# Shaping a nanobody interface on a FabA domain protein

Target, a FabA domain protein from Teredinibacter turnerae: MLIQYQQVSAEHPCFAGHFPGNPLVPGALLLSWVAAYFQVASAGELVAIKNAKFLRPVRPGDQLTYEFDVKSGRPSTGTVRPEAVETQLPENVFLDGAGVGKFSVLITGSAAVVVATGSFEYRA

Starting nanobody (VHH): QVQLVESGGGLVQAGGSLRLSCAASGSISSNNWSGWYRQAPGKQRELVATINNYGSTDYADSVKGRFTISRDNAKNTVYLQMNSLKPEDTAVYYCRHRTLRDGTLYDYWGQGTQVTVSS

Co-folded model of the target and the binder:
Amino acid sequence: MLIQYQQVSAEHPCFAGHFPGNPLVPGALLLSWVAAYFQVASAGELVAIKNAKFLRPVRPGDQLTYEFDVKSGRPSTGTVRPEAVETQLPENVFLDGAGVGKFSVLITGSAAVVVATGSFEYRA
Amino acid sequence: QVQLVESGGGLVQAGGSLRLSCAASGSISSNNWSGWYRQAPGKQRELVATINNYGSTDYADSVKGRFTISRDNAKNTVYLQMNSLKPEDTAVYYCRHRTLRDGTLYDYWGQGTQVTVSS
Repeated sequence: MLIQYQQVSAEHPCFAGHFPGNPLVPGALLLSWVAAYFQVASAGELVAIKNAKFLRPVRPGDQLTYEFDVKSGRPSTGTVRPEAVETQLPENVFLDGAGVGKFSVLITGSAAVVVATGSFEYRA
Repeated sequence: QVQLVESGGGLVQAGGSLRLSCAASGSISSNNWSGWYRQAPGKQRELVATINNYGSTDYADSVKGRFTISRDNAKNTVYLQMNSLKPEDTAVYYCRHRTLRDGTLYDYWGQGTQVTVSS
């Protein structure tokens, strides 16, 4: 599973006019971030997002975690022992062609909250 | 604007070793991915080795156990240690660096360095 982190800037221009008194990240922008964070995590190119669901709003200052589960690549060979370690490093993945996957976006804090999910198609 | 400069290529006999370097000139965010690709004449460019922003690595099956990617963040440099070289490793090697700034992806490629492995 590929994992990426983002702090949503409170000064991000998307909040101007969206919405006064209730600033929210637009769903289309959040999907563009999903694509960008997948691409910086893997060297893949995201060619389609499907079945996107927006479960909770994303707000200024939120800490986001992106999780990508890639189905047609081989698992990373990075060494992860099955010991229970809270600081376990995120896996890498080697993309060698086209495939599909699923994503989740979470707000991370005292309890993680899923804010968006979906599936995607990629090429290497 | 970031520029990537590869070095360390050359001619080597089969069984030999080379170390490629990819130095980045300019500002690089902490949220980045680096990789090495190669392209032999008449073939498509292929991904050889990757290192993510957490230092986790992966390799093409054809080079696993022989090649090692590493990164020195203080020098903004990514390395490829190539051991037990074979004539089939002859190619132009390119480094690639992807980074995010304010949600925007920047995708940089080096100009390439020739590696030639003689039998």

The site centres on the target's helix around Ala36 to Ala41 and the loop that follows, flanked by an N-terminal strand and loops bearing Arg74, Asn92 and Phe94. The binder's CDR1 and CDR3 meet the helix, while CDR2 reaches the flanks. Numbering is sequential along each chain, with no antibody scheme. All structures and binding changes here are computed predictions, not measurements.

Each mutant alters the binder and is compared with the best design so far, initially the starting sequence.

## The helix face and its flanks

In the p.Arg96Glu and p.Leu100Pro mutant, predicted recognition of the target is far poorer. Leu100 originally rests on the target's Ala36, Tyr37 and Val40, while Arg96 grazes Ala43. The mutant has no reliable pose. Either reversing a charge or constraining CDR3 with proline could be responsible.

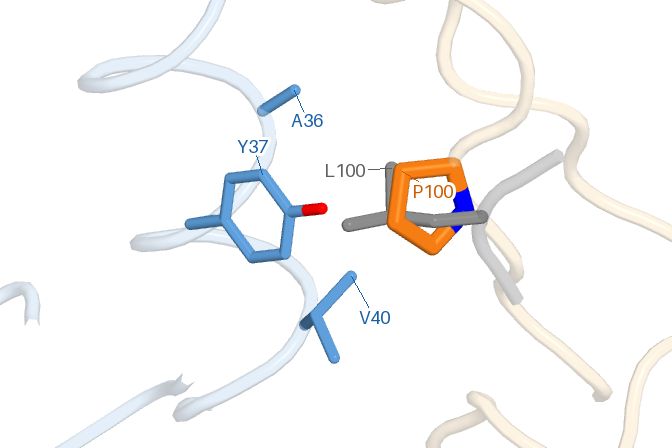
The p.Leu100Pro change beside target Ala36, Tyr37 and Val40, with the old side chain gray, the new one orange and target residues blue. The close-ups each come from a single predicted structure, whose polar contacts are dashed; only those that persist from model to model count as bonds in the text.

After p.Asn31Ile and p.Tyr54Arg, the binder is expected to lose affinity. Arg54 trades tyrosine's packing on the target's Tyr5 and Pro90 for a salt bridge with Glu91, and Ile31 finds no lasting partner. Polar links to target Gln4, Thr77 and Arg74 also vanish, so a new charge pair need not mean a better interface.

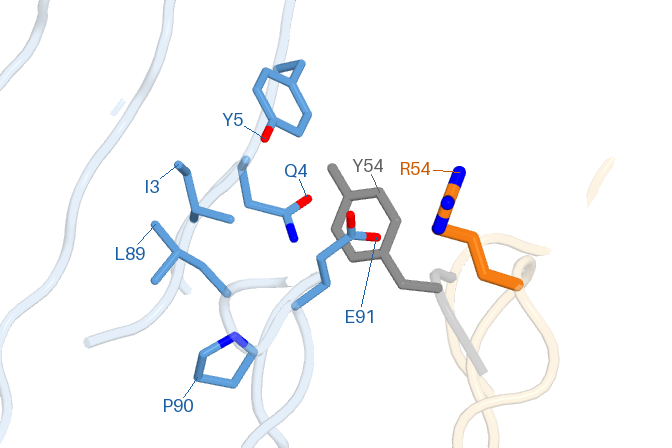
The p.Tyr54Arg change near target Tyr5, Pro90 and Glu91.

Combining p.Tyr54Phe with p.Arg98His is likely a setback for predicted binding. Phenylalanine lacks tyrosine's hydroxyl, and histidine may be too short to reach the target backbone at Gln39, Ala43 and Gly44, where Arg98 hydrogen-bonds. With the pose uncertain, neither idea can be checked.

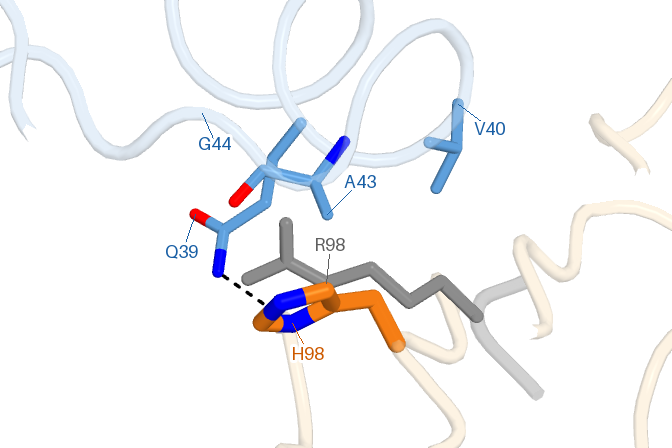
The p.Arg98His change near target Gln39, Val40, Ala43 and Gly44.

For p.Asp58Ser with p.Arg96His, the computed call on binding is strongly unfavorable. Asp58 had hydrogen-bonded to the target's Thr77 and leaned on Phe94, and no dependable pose replaces that arrangement. This is another steep drop involving Arg96, though again alongside a second change.

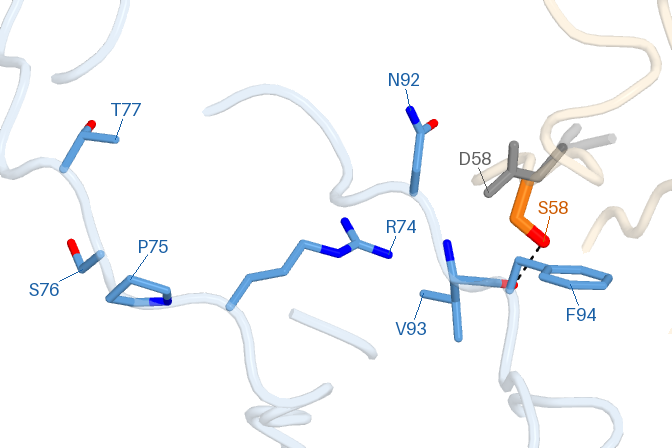
The p.Asp58Ser change near target Thr77, Asn92 and Phe94.

In the p.Arg98Lys mutant, modelled recognition is better. Lysine keeps the hydrogen bonds to the target's Gln39 and Gly44 backbone and reaches Ser42 in place of Ala43. Backbone carbonyls at a helix's C-terminal end welcome a positive charge, and lysine's compact tip may fit here better than arginine's broad one. Lys98 is carried forward.

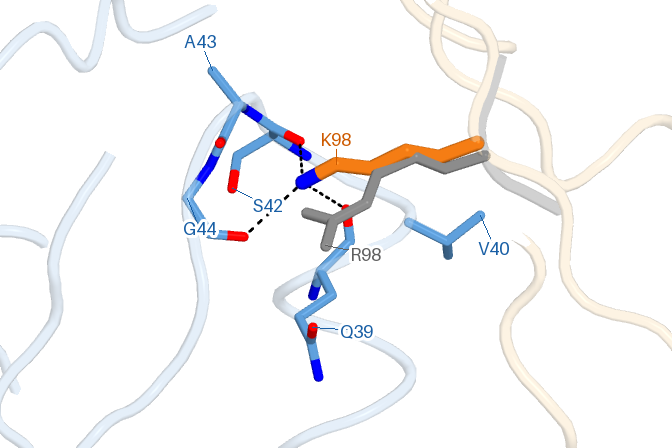
The p.Arg98Lys change near target Gln39, Ser42, Ala43 and Gly44.

## From the Asn92 loop to the N-terminal strand

After p.Asp58Asn and p.Leu105Ala, the binder is predicted to gain affinity. Asn58 stays against the target's Phe94 and moves its backbone-directed hydrogen bond from Phe94 to Asn92, which the binder's Thr50 and Asn52 also engage more closely. Unlike aspartate, an amide can donate to backbone carbonyls. Meanwhile the smaller Ala105 lies on target Ala36 and Gln39 instead of Gln39 and Val40. The credit cannot be divided, and both changes stay.

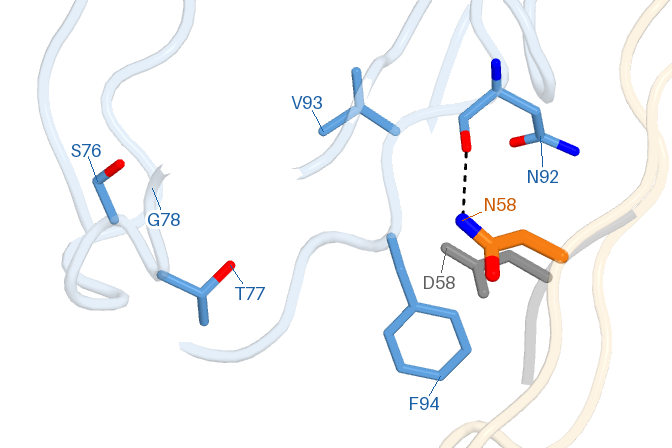
The p.Asp58Asn change near target Ser76, Asn92 and Phe94.

The p.Tyr54Asn change is likely a step back in modelled binding. In the best design so far, Tyr54 lies against the target's Tyr5 and Pro90 and hydrogen-bonds to the Ile3 backbone. Asn54 merely brushes Glu91. This spot seems to favor both the ring and the hydroxyl's reach, consistent with the earlier arginine and phenylalanine mutants.

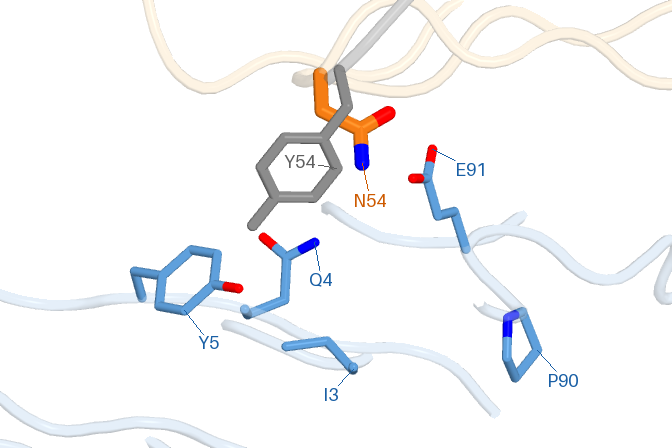
The p.Tyr54Asn change near target Ile3, Tyr5, Pro90 and Glu91.

For p.Arg96Tyr, the predicted effect on binding is strongly unfavorable. Arg96 by now hydrogen-bonds to the target's Ala43 backbone, and replacing it alone leaves no trustworthy pose. Glutamate, histidine and tyrosine all lack its long, positively charged reach. So modest a contact hardly explains the size of the drop, and arginine may also support the shape of CDR3.

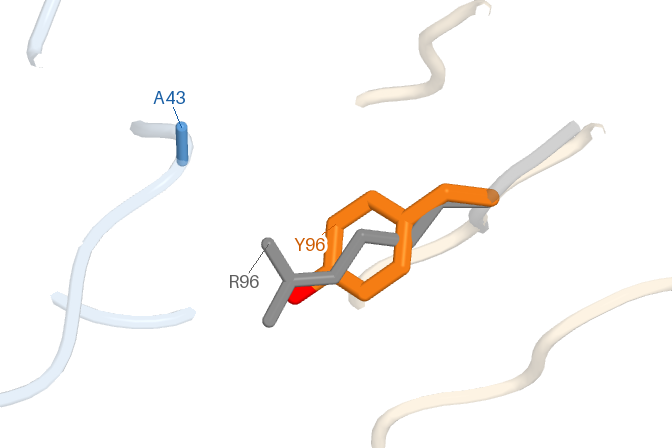
The p.Arg96Tyr change beside target Ala43, with the mutant overlaid on the earlier design's pose.

In the p.Ser34Ile and p.Gly103Asp mutant, predicted recognition improves. Gly103 only skimmed the helix, whereas Asp103 hydrogen-bonds to the target's Gln6 and Tyr37 and nestles against its Trp33 and Tyr37. The binder's Asn31 and Ser56 also gain bonds to target Gln4 and Ser76. Position 34 makes no lasting contact before or after. Aspartate thus offers the visible explanation, but Ile34 could help indirectly. Both are kept.

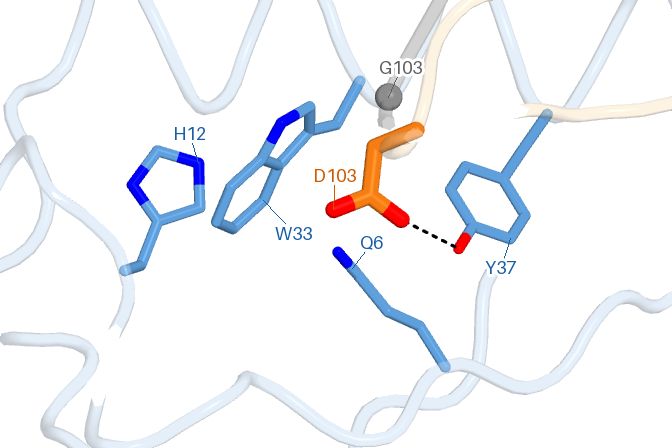
The p.Gly103Asp change near target Gln6, His12, Trp33 and Tyr37.

## CDR1 and CDR2 across the target's loops

After p.Trp33Asn and p.Asn58Met, a large loss of affinity is expected. The binder's Trp33 had covered target Val40 through Ala43 and hydrogen-bonded to Asn92. Asn33 bonds to the Val40 and Ala41 backbone but covers less surface. Met58 gives up asparagine's bonds to the target backbone at Arg74, Pro75 and Asn92. The pose shifts, and the binder's Leu47 leaves target Phe94.

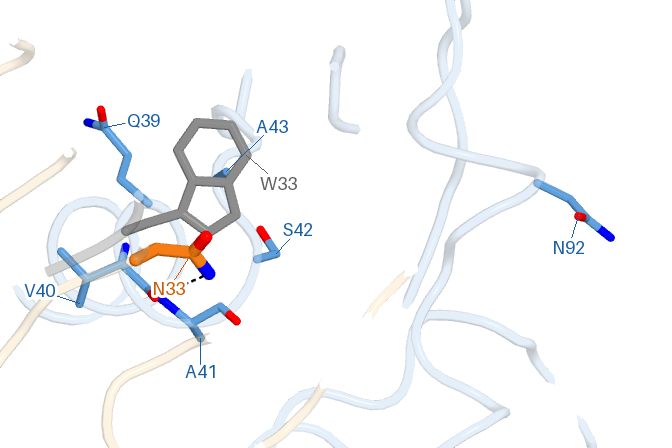
The p.Trp33Asn change near target Val40 through Ala43 and Asn92.

Pairing p.Asn58Ile with p.Tyr59Leu is likely a major setback for computed binding, and the pose becomes uncertain. Tyr59 bonds to the target's Arg74 through its own backbone, which leucine could in principle preserve. Isoleucine cannot reproduce the side-chain bonds of Asn58, making it the more obvious suspect, though an unproven one.

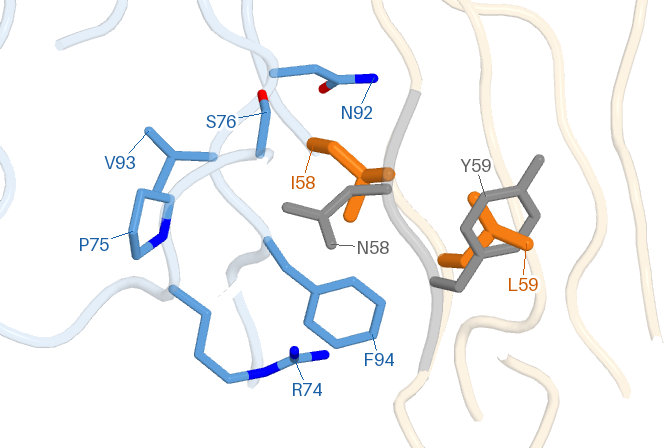
The p.Asn58Ile and p.Tyr59Leu changes near target Arg74, Pro75, Asn92 and Phe94, overlaid on the earlier design's pose.

For p.Thr50Lys, the modelled call is strongly unfavorable. Thr50 hydrogen-bonds to the target's Asn92 through both side chain and backbone, and the mutant yields no convincing pose. A long, charged side chain probably crowds a space suited to a small polar one. The lysine that suits position 98 is no general solution.

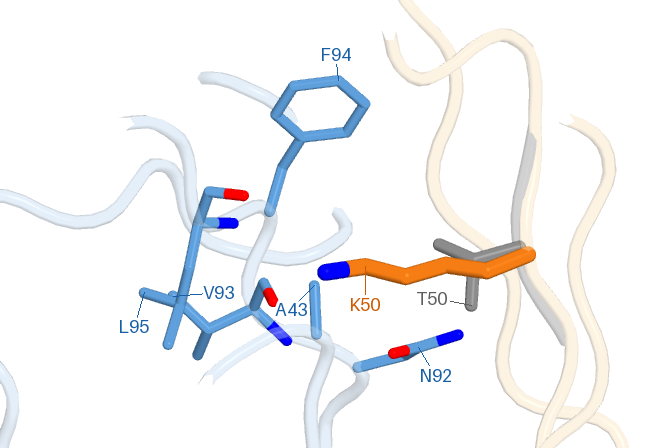
The p.Thr50Lys change near target Ala43, Asn92 and Phe94, overlaid on the earlier design's pose.

In the p.Ser56Ile and p.Asn58Ile mutant, predicted recognition is much poorer. Ser56 had hydrogen-bonded to the target's Ser76 and Asn92, beside the bonds made by Asn58. Isoleucines remove both polar side chains, and no clear pose emerges. Despite the target's nearby Phe94, this patch appears to need hydrogen bonding more than extra hydrophobic bulk.

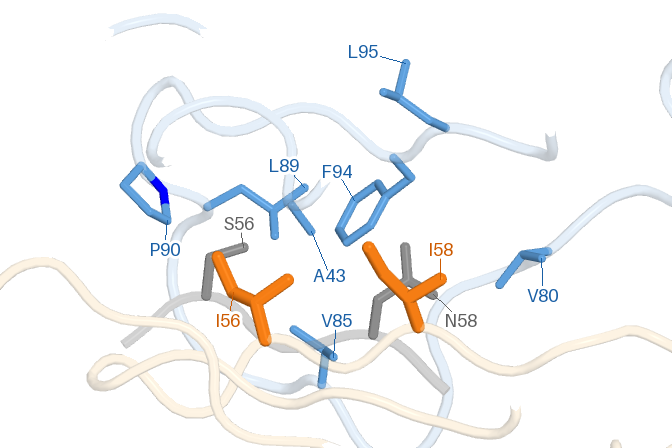
The p.Asn58Ile and p.Ser56Ile changes, with target Leu89, Pro90, Phe94 and Leu95 among the residues drawn.

## Around the target's Tyr37 and Val40

After p.Thr99His and p.Asp103Gln, the binder is predicted to lose affinity. Position 99 only grazes the target's Val40 either way. Gln103 still touches target Trp33 but loses the hydrogen bonds to Gln6 and Tyr37, suggesting that aspartate's shorter reach or its charge matters. A contribution from His99 cannot be excluded.

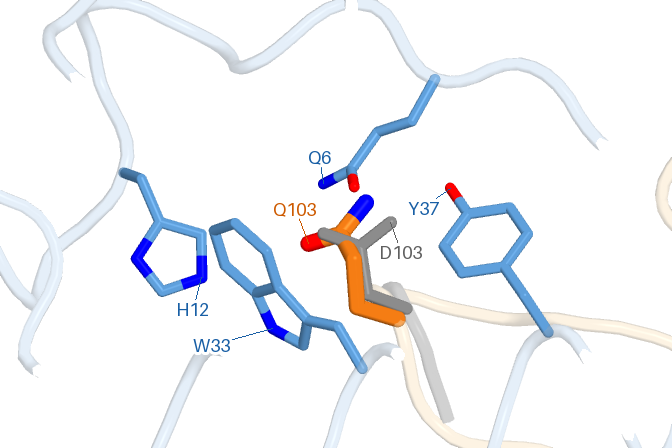
The p.Asp103Gln change near target Gln6, His12, Trp33 and Tyr37.

Combining p.Trp33Asp with p.Thr99Leu is likely a severe setback for predicted binding, with no credible pose. Thr99 has little target contact to lose, whereas the binder's Trp33 spans the end of the helix. Both mutants with a small polar residue at 33 fare much worse, which points to a need for the broad ring, although neither tests it alone.

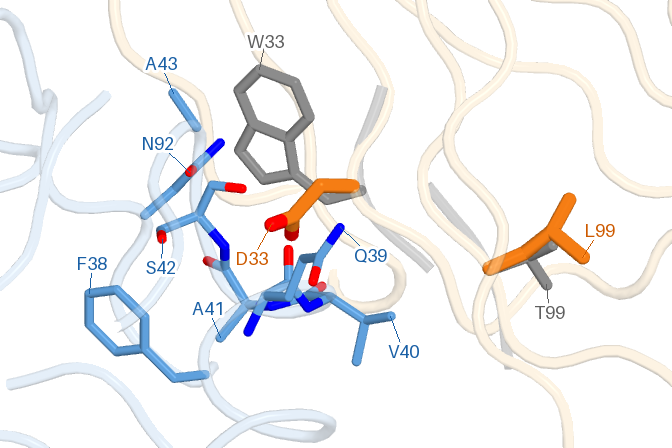
The p.Trp33Asp and p.Thr99Leu changes near target Val40 through Ala43 and Asn92, overlaid on the earlier design's pose.

For p.Leu100Phe, the computed effect on binding is unfavorable. Phenylalanine touches the same target residues as leucine: Ala36, Tyr37 and Val40. However, the binder's Asp103 switches its hydrogen bonds from target Gln6 and Tyr37 to His12 and Trp33, and binder Asn31 loses its bond to Gln4. The larger ring seems to disturb its neighbours without reaching any new partner.

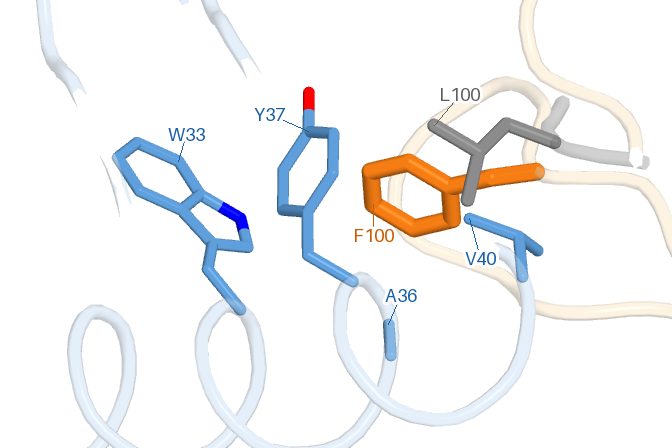
The p.Leu100Phe change near target Trp33, Ala36, Tyr37 and Val40.

## The assembled interface

The best design overall carries p.Ser34Ile, p.Asp58Asn, p.Arg98Lys, p.Gly103Asp and p.Leu105Ala. Its predicted binding is far better than the starting design's, and its interface is modelled with confidence.

Final sequence: QVQLVESGGGLVQAGGSLRLSCAASGSISSNNWIGWYRQAPGKQRELVATINNYGSTNYADSVKGRFTISRDNAKNTVYLQMNSLKPEDTAVYYCRHKTLRDDTAYDYWGQGTQVTVSS

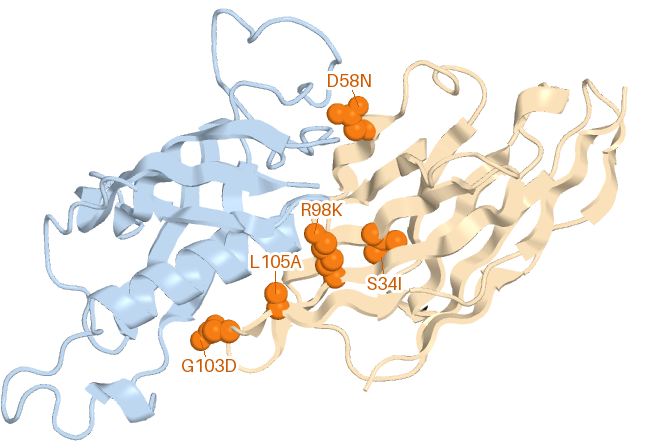
The whole final complex, with the target pale blue, the binder pale orange and side chains that differ from the start as orange spheres.

On the target's helix, the predictions favor well-fitted nonpolar side chains: the binder's Trp33 over target Val40 through Ala43, and Leu100 against Ala36, Tyr37 and Val40. At the helix end they favor long, positive side chains facing the backbone, with arginine at binder position 96 and lysine at 98. Binder Asp103 supplies a short acceptor for target Gln6 and Tyr37. Ile34 and Ala105 belong to favored pairs, but their individual worth is unknown.

Along the target's Arg74 and Asn92 loops, the preference is for compact hydrogen-bonding residues, namely binder Thr50, Ser56 and Asn58, with Tyr54 resting on target Tyr5 and Pro90. The predictions argue against replacing Arg96, shrinking the binder's rings at 33 or 54, enlarging Thr50 or Leu100, and making positions 56 and 58 hydrophobic.